# Fitting a nanobody to the kinase RdoA

A helical tyrosine sits among the aromatic side chains of this site on RdoA, a Ser/Thr protein kinase from Paenibacillus.

Target sequence: MIPSNFVFHEQEARAIDFGACGFGYYLFDLGWTLSYIHPAFRDQLLESYTQQFDLPHNYVQRLEGFFVAAQLETMNFWLGLPEANEWLPCHISKLARREFKRYVNKEEFLFSGTPYWE

Starting nanobody: QVQLVESGGGSVQAGGSLRLSCAASGSTSNIQVWGWFRQAPGKEREGVAALVLDLGAIYYANSVKGRFTVSLDNAKNTVYLQMNSLKPEDTALYYCAALEAVPPGGHLYPREYYWGQGTQVTVSA

Predicted complex (target, then binder):
């Protein structure tokens, strides 16, 4: 979960609370956000995030897993709305050829390779 | 369904300025990310700037930091790219992009990215 403009200050307080509760929830939320942020901007997003939170040593692998989970959840949501999901077959095909292919092959995809929206 | 139309491109000499506009129309209430991209001849498309509403954040490519500024007029559903101190290497076709996502209540469910057809920027030495 990543906040909107008016919720941003509230999410900063919630992010502090999450630091006390569990580290995995921050990586899940971050991985979800990265699933829709263009790769050209992911380094800058992560840099701004690390000003508030430390990342574990294998964070890229964990974030890629959460990216994949986020995309699968998003696909499941849109599969339930057939009148609004005409774009979804192309989206799935691109993921399968790009991020998911690299993930299955144990190759990094967050900062390299052709993203699904190209 | 969102349509994006870029404008404001043109020819300018190095050191000059241009302001690009990208107007969104259609079902625009769920746009959560705005982006500017560019593609020079013979090169891959690269990101220039992004405005991420959910984060309240703006990101810039290192090559344009300090020279380019993104802004949003929410009332007009229009994002701008102010380009100052232009260089010949800024010559490219500039594209606007927008990500539509289902409104918040938890995580966003992105629907798709929309792309404009681009506006040409040419910077002569």

That tyrosine, target Y36, initially meets binder V33 in the CDR1 loop and L99, L108 and P110 in CDR3. CDR3 also covers target W32, F77, W78 and W87, while CDR2 lies against target F41. Binding has not been measured; every structure and effect here is a computed prediction.

Each candidate adds binder mutations to the reference, the best design so far.

## G56N, H107R and E112P

Are G56N, H107R and E112P together enhancing, neutral or detrimental to affinity?

Enhancing, by prediction, and this candidate becomes the reference. In CDR3, R107 still rests on target F28 and W32 but trades a hydrogen bond to target D29 for a salt bridge with target E73. Binder Y109 gains hydrogen bonds to target E73 and W78. Binder position 112 keeps touching target W87, and 56 has no lasting contact. The salt bridge plausibly helps, but no mutation is isolated.

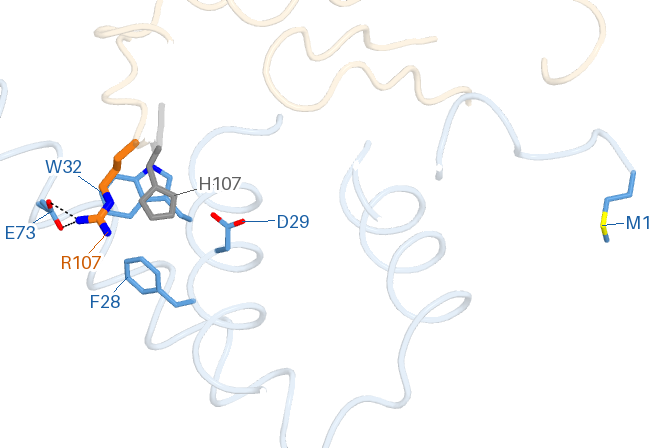
H107R, with the old side chain gray, the new one orange, and target F28, D29, W32 and E73 blue. Throughout, dashed lines are the polar contacts of just the one model drawn; some don't hold up in repeat predictions, and the text doesn't count them.

## R111K

Would R111K make a stronger or weaker binder?

Neither; predicted binding is comparable, and the reference stays. This CDR3 lysine lies against target W78 and W87 as arginine does, but loses the salt bridge to target E86, which therefore seems dispensable.

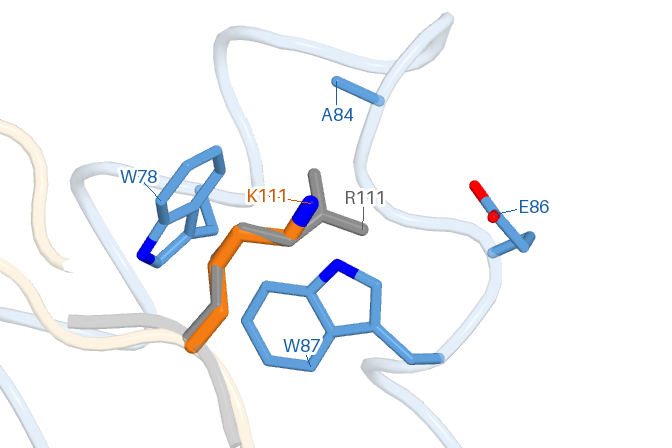
R111K beside target W78, E86 and W87.

## L99F

Does L99F help or harm binding?

It harms predicted binding greatly and is dropped. Both side chains contact target Y36 from CDR3, so the contacts leave the loss unexplained. A rigid ring may fit poorly here.

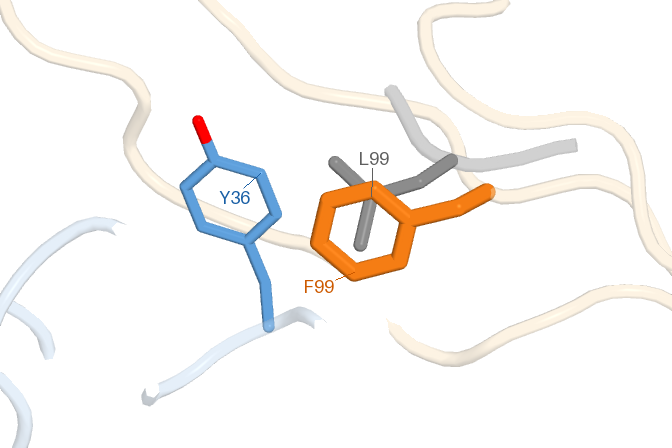
L99F beside target Y36.

## R107E

How would you classify R107E: enhancing, neutral or detrimental?

Strongly detrimental in the prediction, so R107 stays. The candidate cannot be placed reliably on the target. Glutamate probably faces repulsion from target E73, arginine's salt-bridge partner.

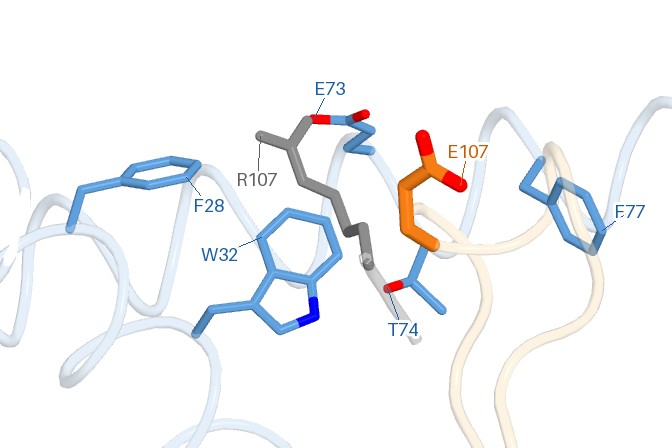
R107E laid onto the earlier pose, near target F28, W32 and E73.

## N56G, A101G, L108Y and P112Y

With N56G, A101G, L108Y and P112Y, is the binder stronger or weaker?

Weaker, as modelled, and the reference stands. In CDR3, Y108 keeps the backbone hydrogen bond to target W32 but loses leucine's packing against target Y36. Binder Y112 only grazes target W87, where proline sits closely. Binder positions 56 and 101 make no stable contact either way. The blame cannot be divided.

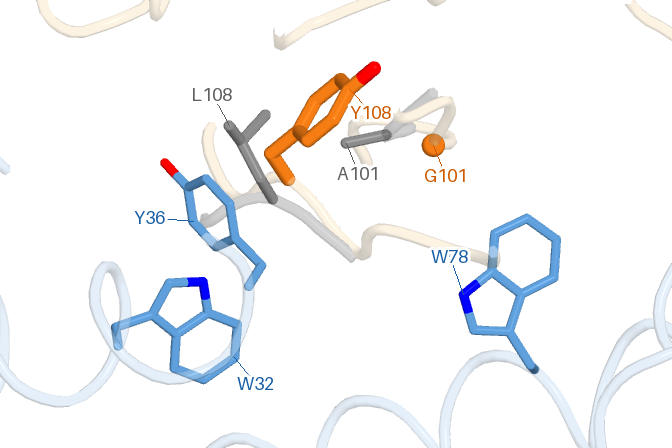
L108Y and A101G with target W32, Y36 and W78.

## V33W, L55Y and P110T

Do V33W, L55Y and P110T help or harm?

They harm predicted binding and are discarded. The pose shifts, and binder position 33 moves from target Y36 to F41. Binder T110 lacks proline's contact with target T74, while CDR2 position 55 still only brushes the target. Either added bulk or lost packing could be responsible.

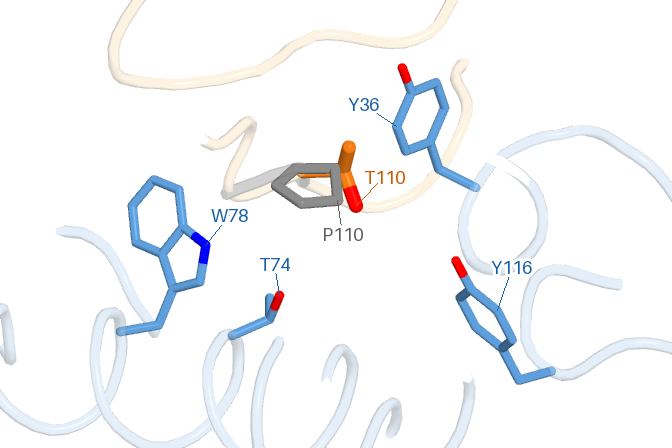
P110T among target Y36, T74 and W78.

## P104H

Is P104H enhancing, neutral or detrimental to affinity?

Enhancing, as computed, and it joins the reference. Proline makes no lasting contact here in CDR3, whereas histidine reaches target F77. Packing between the rings may outweigh the loss of binder Y109's hydrogen bonds to target E73 and W78.

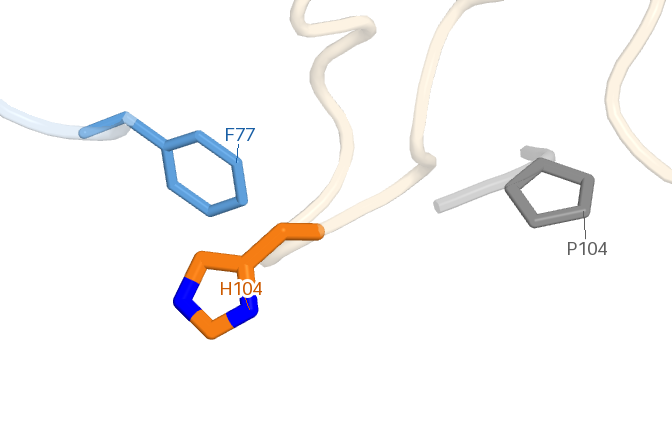
P104H beside target F77, with the old binder laid onto the new pose.

## V102I

Would you expect a stronger or weaker binder from V102I?

Neither; the prediction is much as before, so V102 stays. Both side chains lie on target F77 and W78, and the extra carbon in CDR3 brings no evident gain. Binder R111 loses its hydrogen bond to the backbone of target A84.

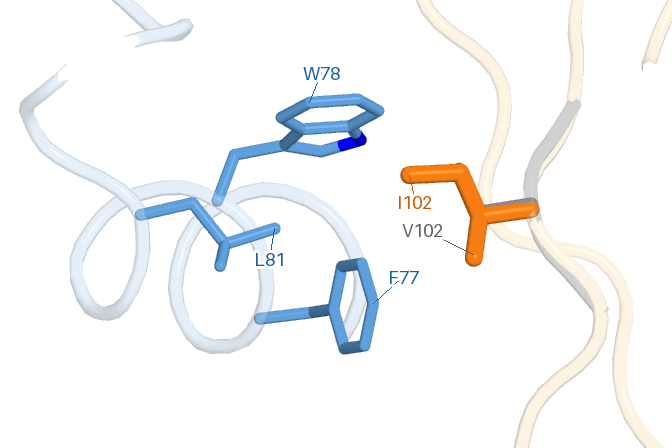
V102I near target F77, W78 and L81.

## V52W, Y59V, H104Y and P110Y

Plainly, do V52W, Y59V, H104Y and P110Y help or harm?

They severely harm modelled binding, and none is kept. In CDR2, W52 adds contact with target F41, while V59 loses target F41 and L45. In CDR3, Y104 retains target F77, but Y110 loses target T74. The binder shifts, and its V33 leaves target Y36. Crowding by the larger rings is one possible cause.

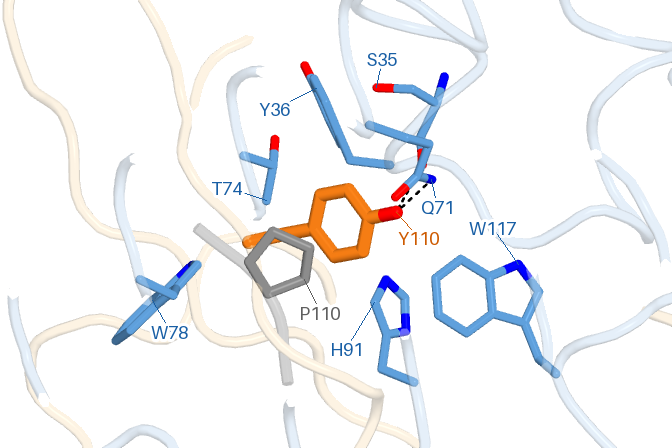
P110Y among target Y36, T74, W78 and W117.

## R111P

Does R111P count as enhancing, neutral or detrimental?

Highly detrimental to predicted affinity, so R111 remains. Proline keeps contact with target W87 but gives up target W78 and the hydrogen bond to target A84. Neighbouring binder P110 loses its backbone hydrogen bond to target W78. Proline's constrained backbone probably distorts the loop, and new hydrogen bonds elsewhere do not compensate.

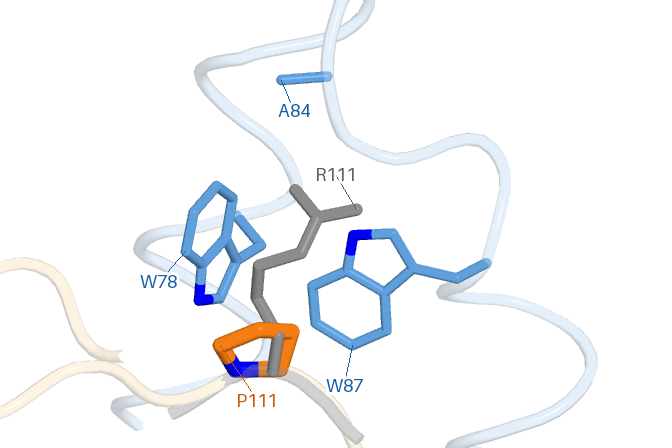
R111P beside target W78, A84 and W87.

## Y59V

Does Y59V alone give a stronger or weaker binder?

Neither, by prediction, and the reference is unchanged. Valine still reaches target F41, Q44 and L45. Binder Y60 loses its backbone hydrogen bond to target Q44, while binder L55 settles against target T33 and L45. Y59V by itself therefore seems not to explain the earlier combined loss.

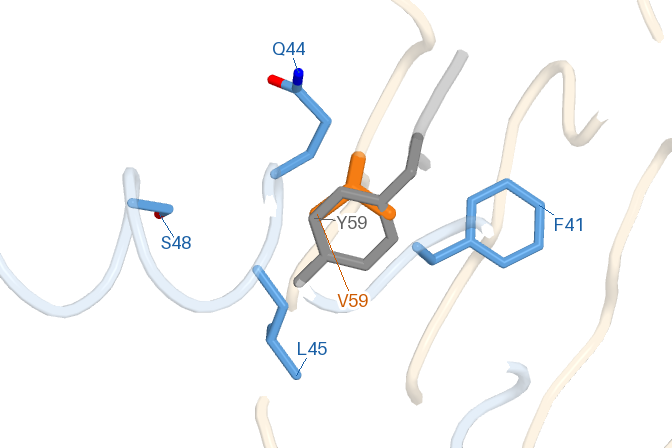
Y59V against target F41, Q44 and L45.

## V102W, P110E and Y113R

Is binding helped or harmed by V102W, P110E and Y113R?

Badly harmed, in the model, and the candidate is dropped. No dependable pose emerges. In the reference, these CDR3 positions cover target Y36, T74, F77, W78 and W117. That largely aromatic surface may accommodate the new charges or bulk poorly.

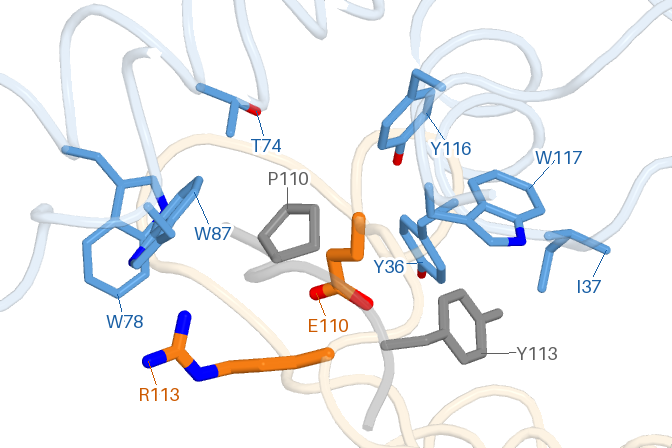
P110E and Y113R laid onto the earlier pose, near target Y36, T74, W78 and W117.

## V33I, D54N, L99K and A101L

Would you class V33I, D54N, L99K and A101L as enhancing, neutral or detrimental?

Enhancing, by prediction, and all enter the reference. They converge on target Y36: binder I33 and K99 preserve packing there, L101 adds to it, and N54 in CDR2 turns a glancing contact into a hydrogen bond. K99 also forms a salt bridge with target E118. Binder L108 and Y113 lose their contacts with the tyrosine, so its surroundings are rearranged, with no single mutation earning the credit.

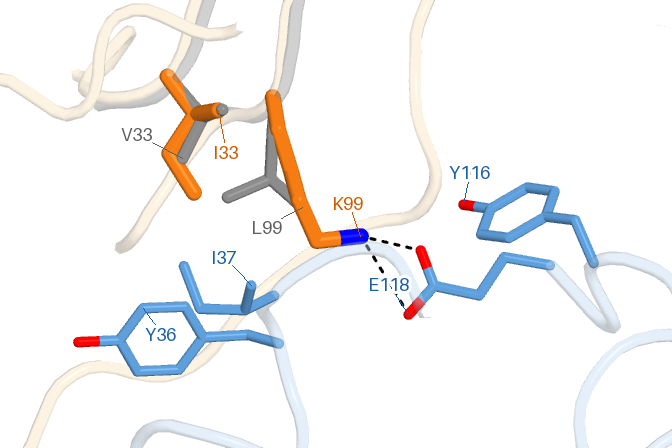
L99K and V33I near target Y36 and E118, with the old binder laid onto the new pose.

## N56D, L108Y and R111K

If N56D, L108Y and R111K are made, is the binder stronger or weaker?

Neither; computed binding is similar, and the reference holds. Binder position 56 stays clear of the target, and K111 preserves packing with target W78 and W87. Binder Y108 still bonds to target W32 through its backbone, which may explain why the side chain can vary.

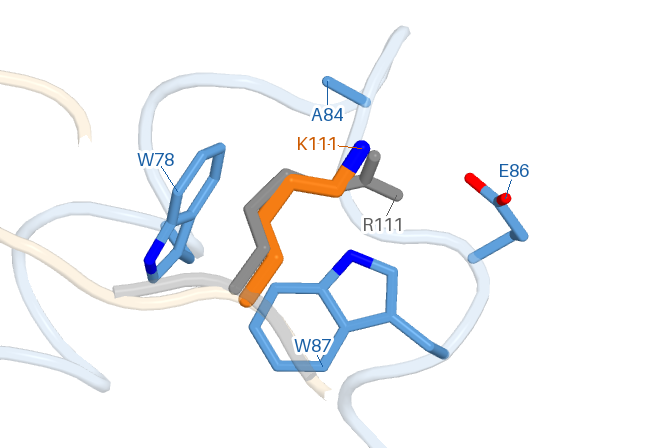
R111K with target W78, A84, E86 and W87.

## N56Y

Does N56Y help or harm binding?

Neither, really, as predicted, so N56 stays. Tyrosine gives this otherwise free CDR2 position a contact with target F8, and binder W115 meets target E118. These additions apparently bring little net benefit.

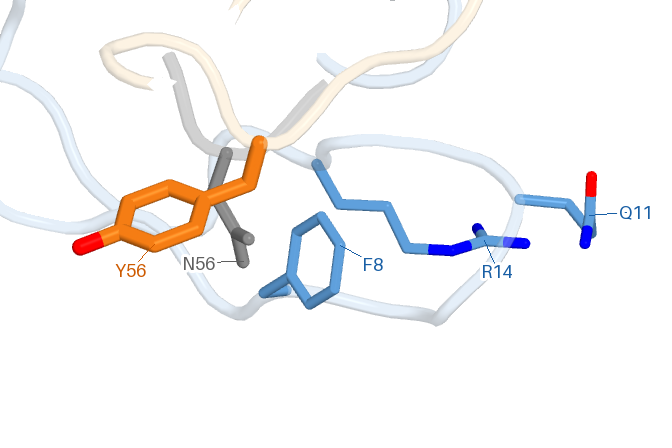
N56Y near target F8, Q11 and R14.

## K99E, L108Y and R111K

Is the effect of K99E, L108Y and R111K enhancing, neutral or detrimental?

Neutral, as modelled, and the reference remains. Binder E99 loses the salt bridge to target E118 but stays against target Y36, which binder Y108 now also touches. Binder K111 keeps arginine's packing. The salt bridge seems inessential, although the added contact could mask a cost.

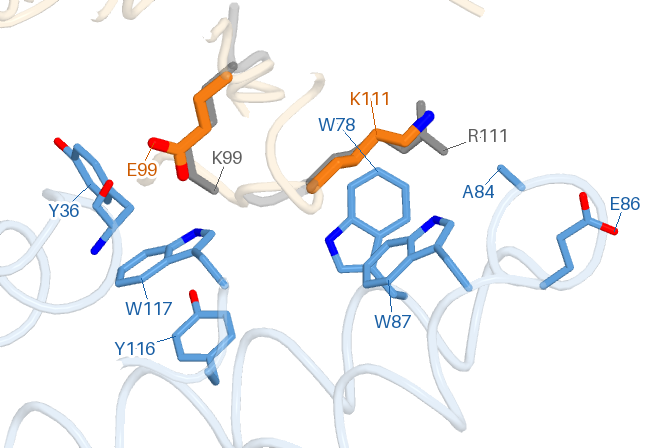
R111K and K99E with target Y36, W78 and W87.

## What the predictions favor

The best design carries V33I, D54N, G56N, L99K, A101L, P104H, H107R and E112P. It is predicted to bind far better than the start, with a confidently modelled interface.

Final nanobody: QVQLVESGGGSVQAGGSLRLSCAASGSTSNIQIWGWFRQAPGKEREGVAALVLNLNAIYYANSVKGRFTVSLDNAKNTVYLQMNSLKPEDTALYYCAAKELVPHGGRLYPRPYYWGQGTQVTVSA

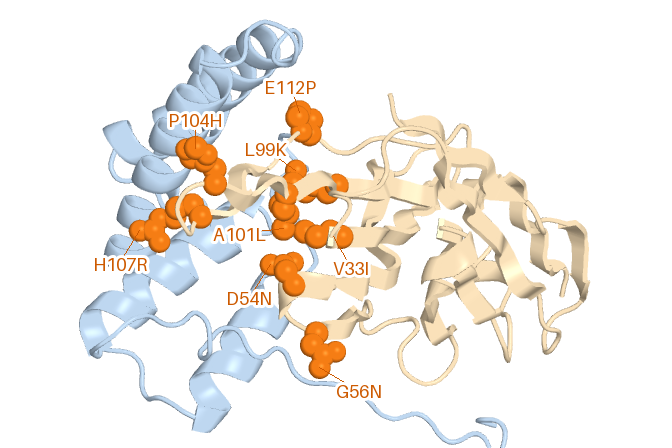
The final complex, with the target pale blue, the binder pale orange and the mutated side chains as orange spheres.

The predictions favor surrounding target Y36 with aliphatic chains at binder positions 33, 99 and 101 and a hydrogen-bonding amide at 54, a combination supported as a group. They also favor histidine at 104 against target F77, and arginine at 107 near the target's acidic E73 and D29, the latter being its final salt-bridge partner. Binder V102, Y109, P110, P112 and arginine or lysine at 111 cover the aromatic patch around target W78.

Binder positions 56, 59 and 108 appear tolerant. The clearest changes to avoid are phenylalanine at 99, glutamate at 107 and proline at 111. Every candidate replacing P110 also fares worse, though always with other mutations, so keeping that proline is the cautious choice.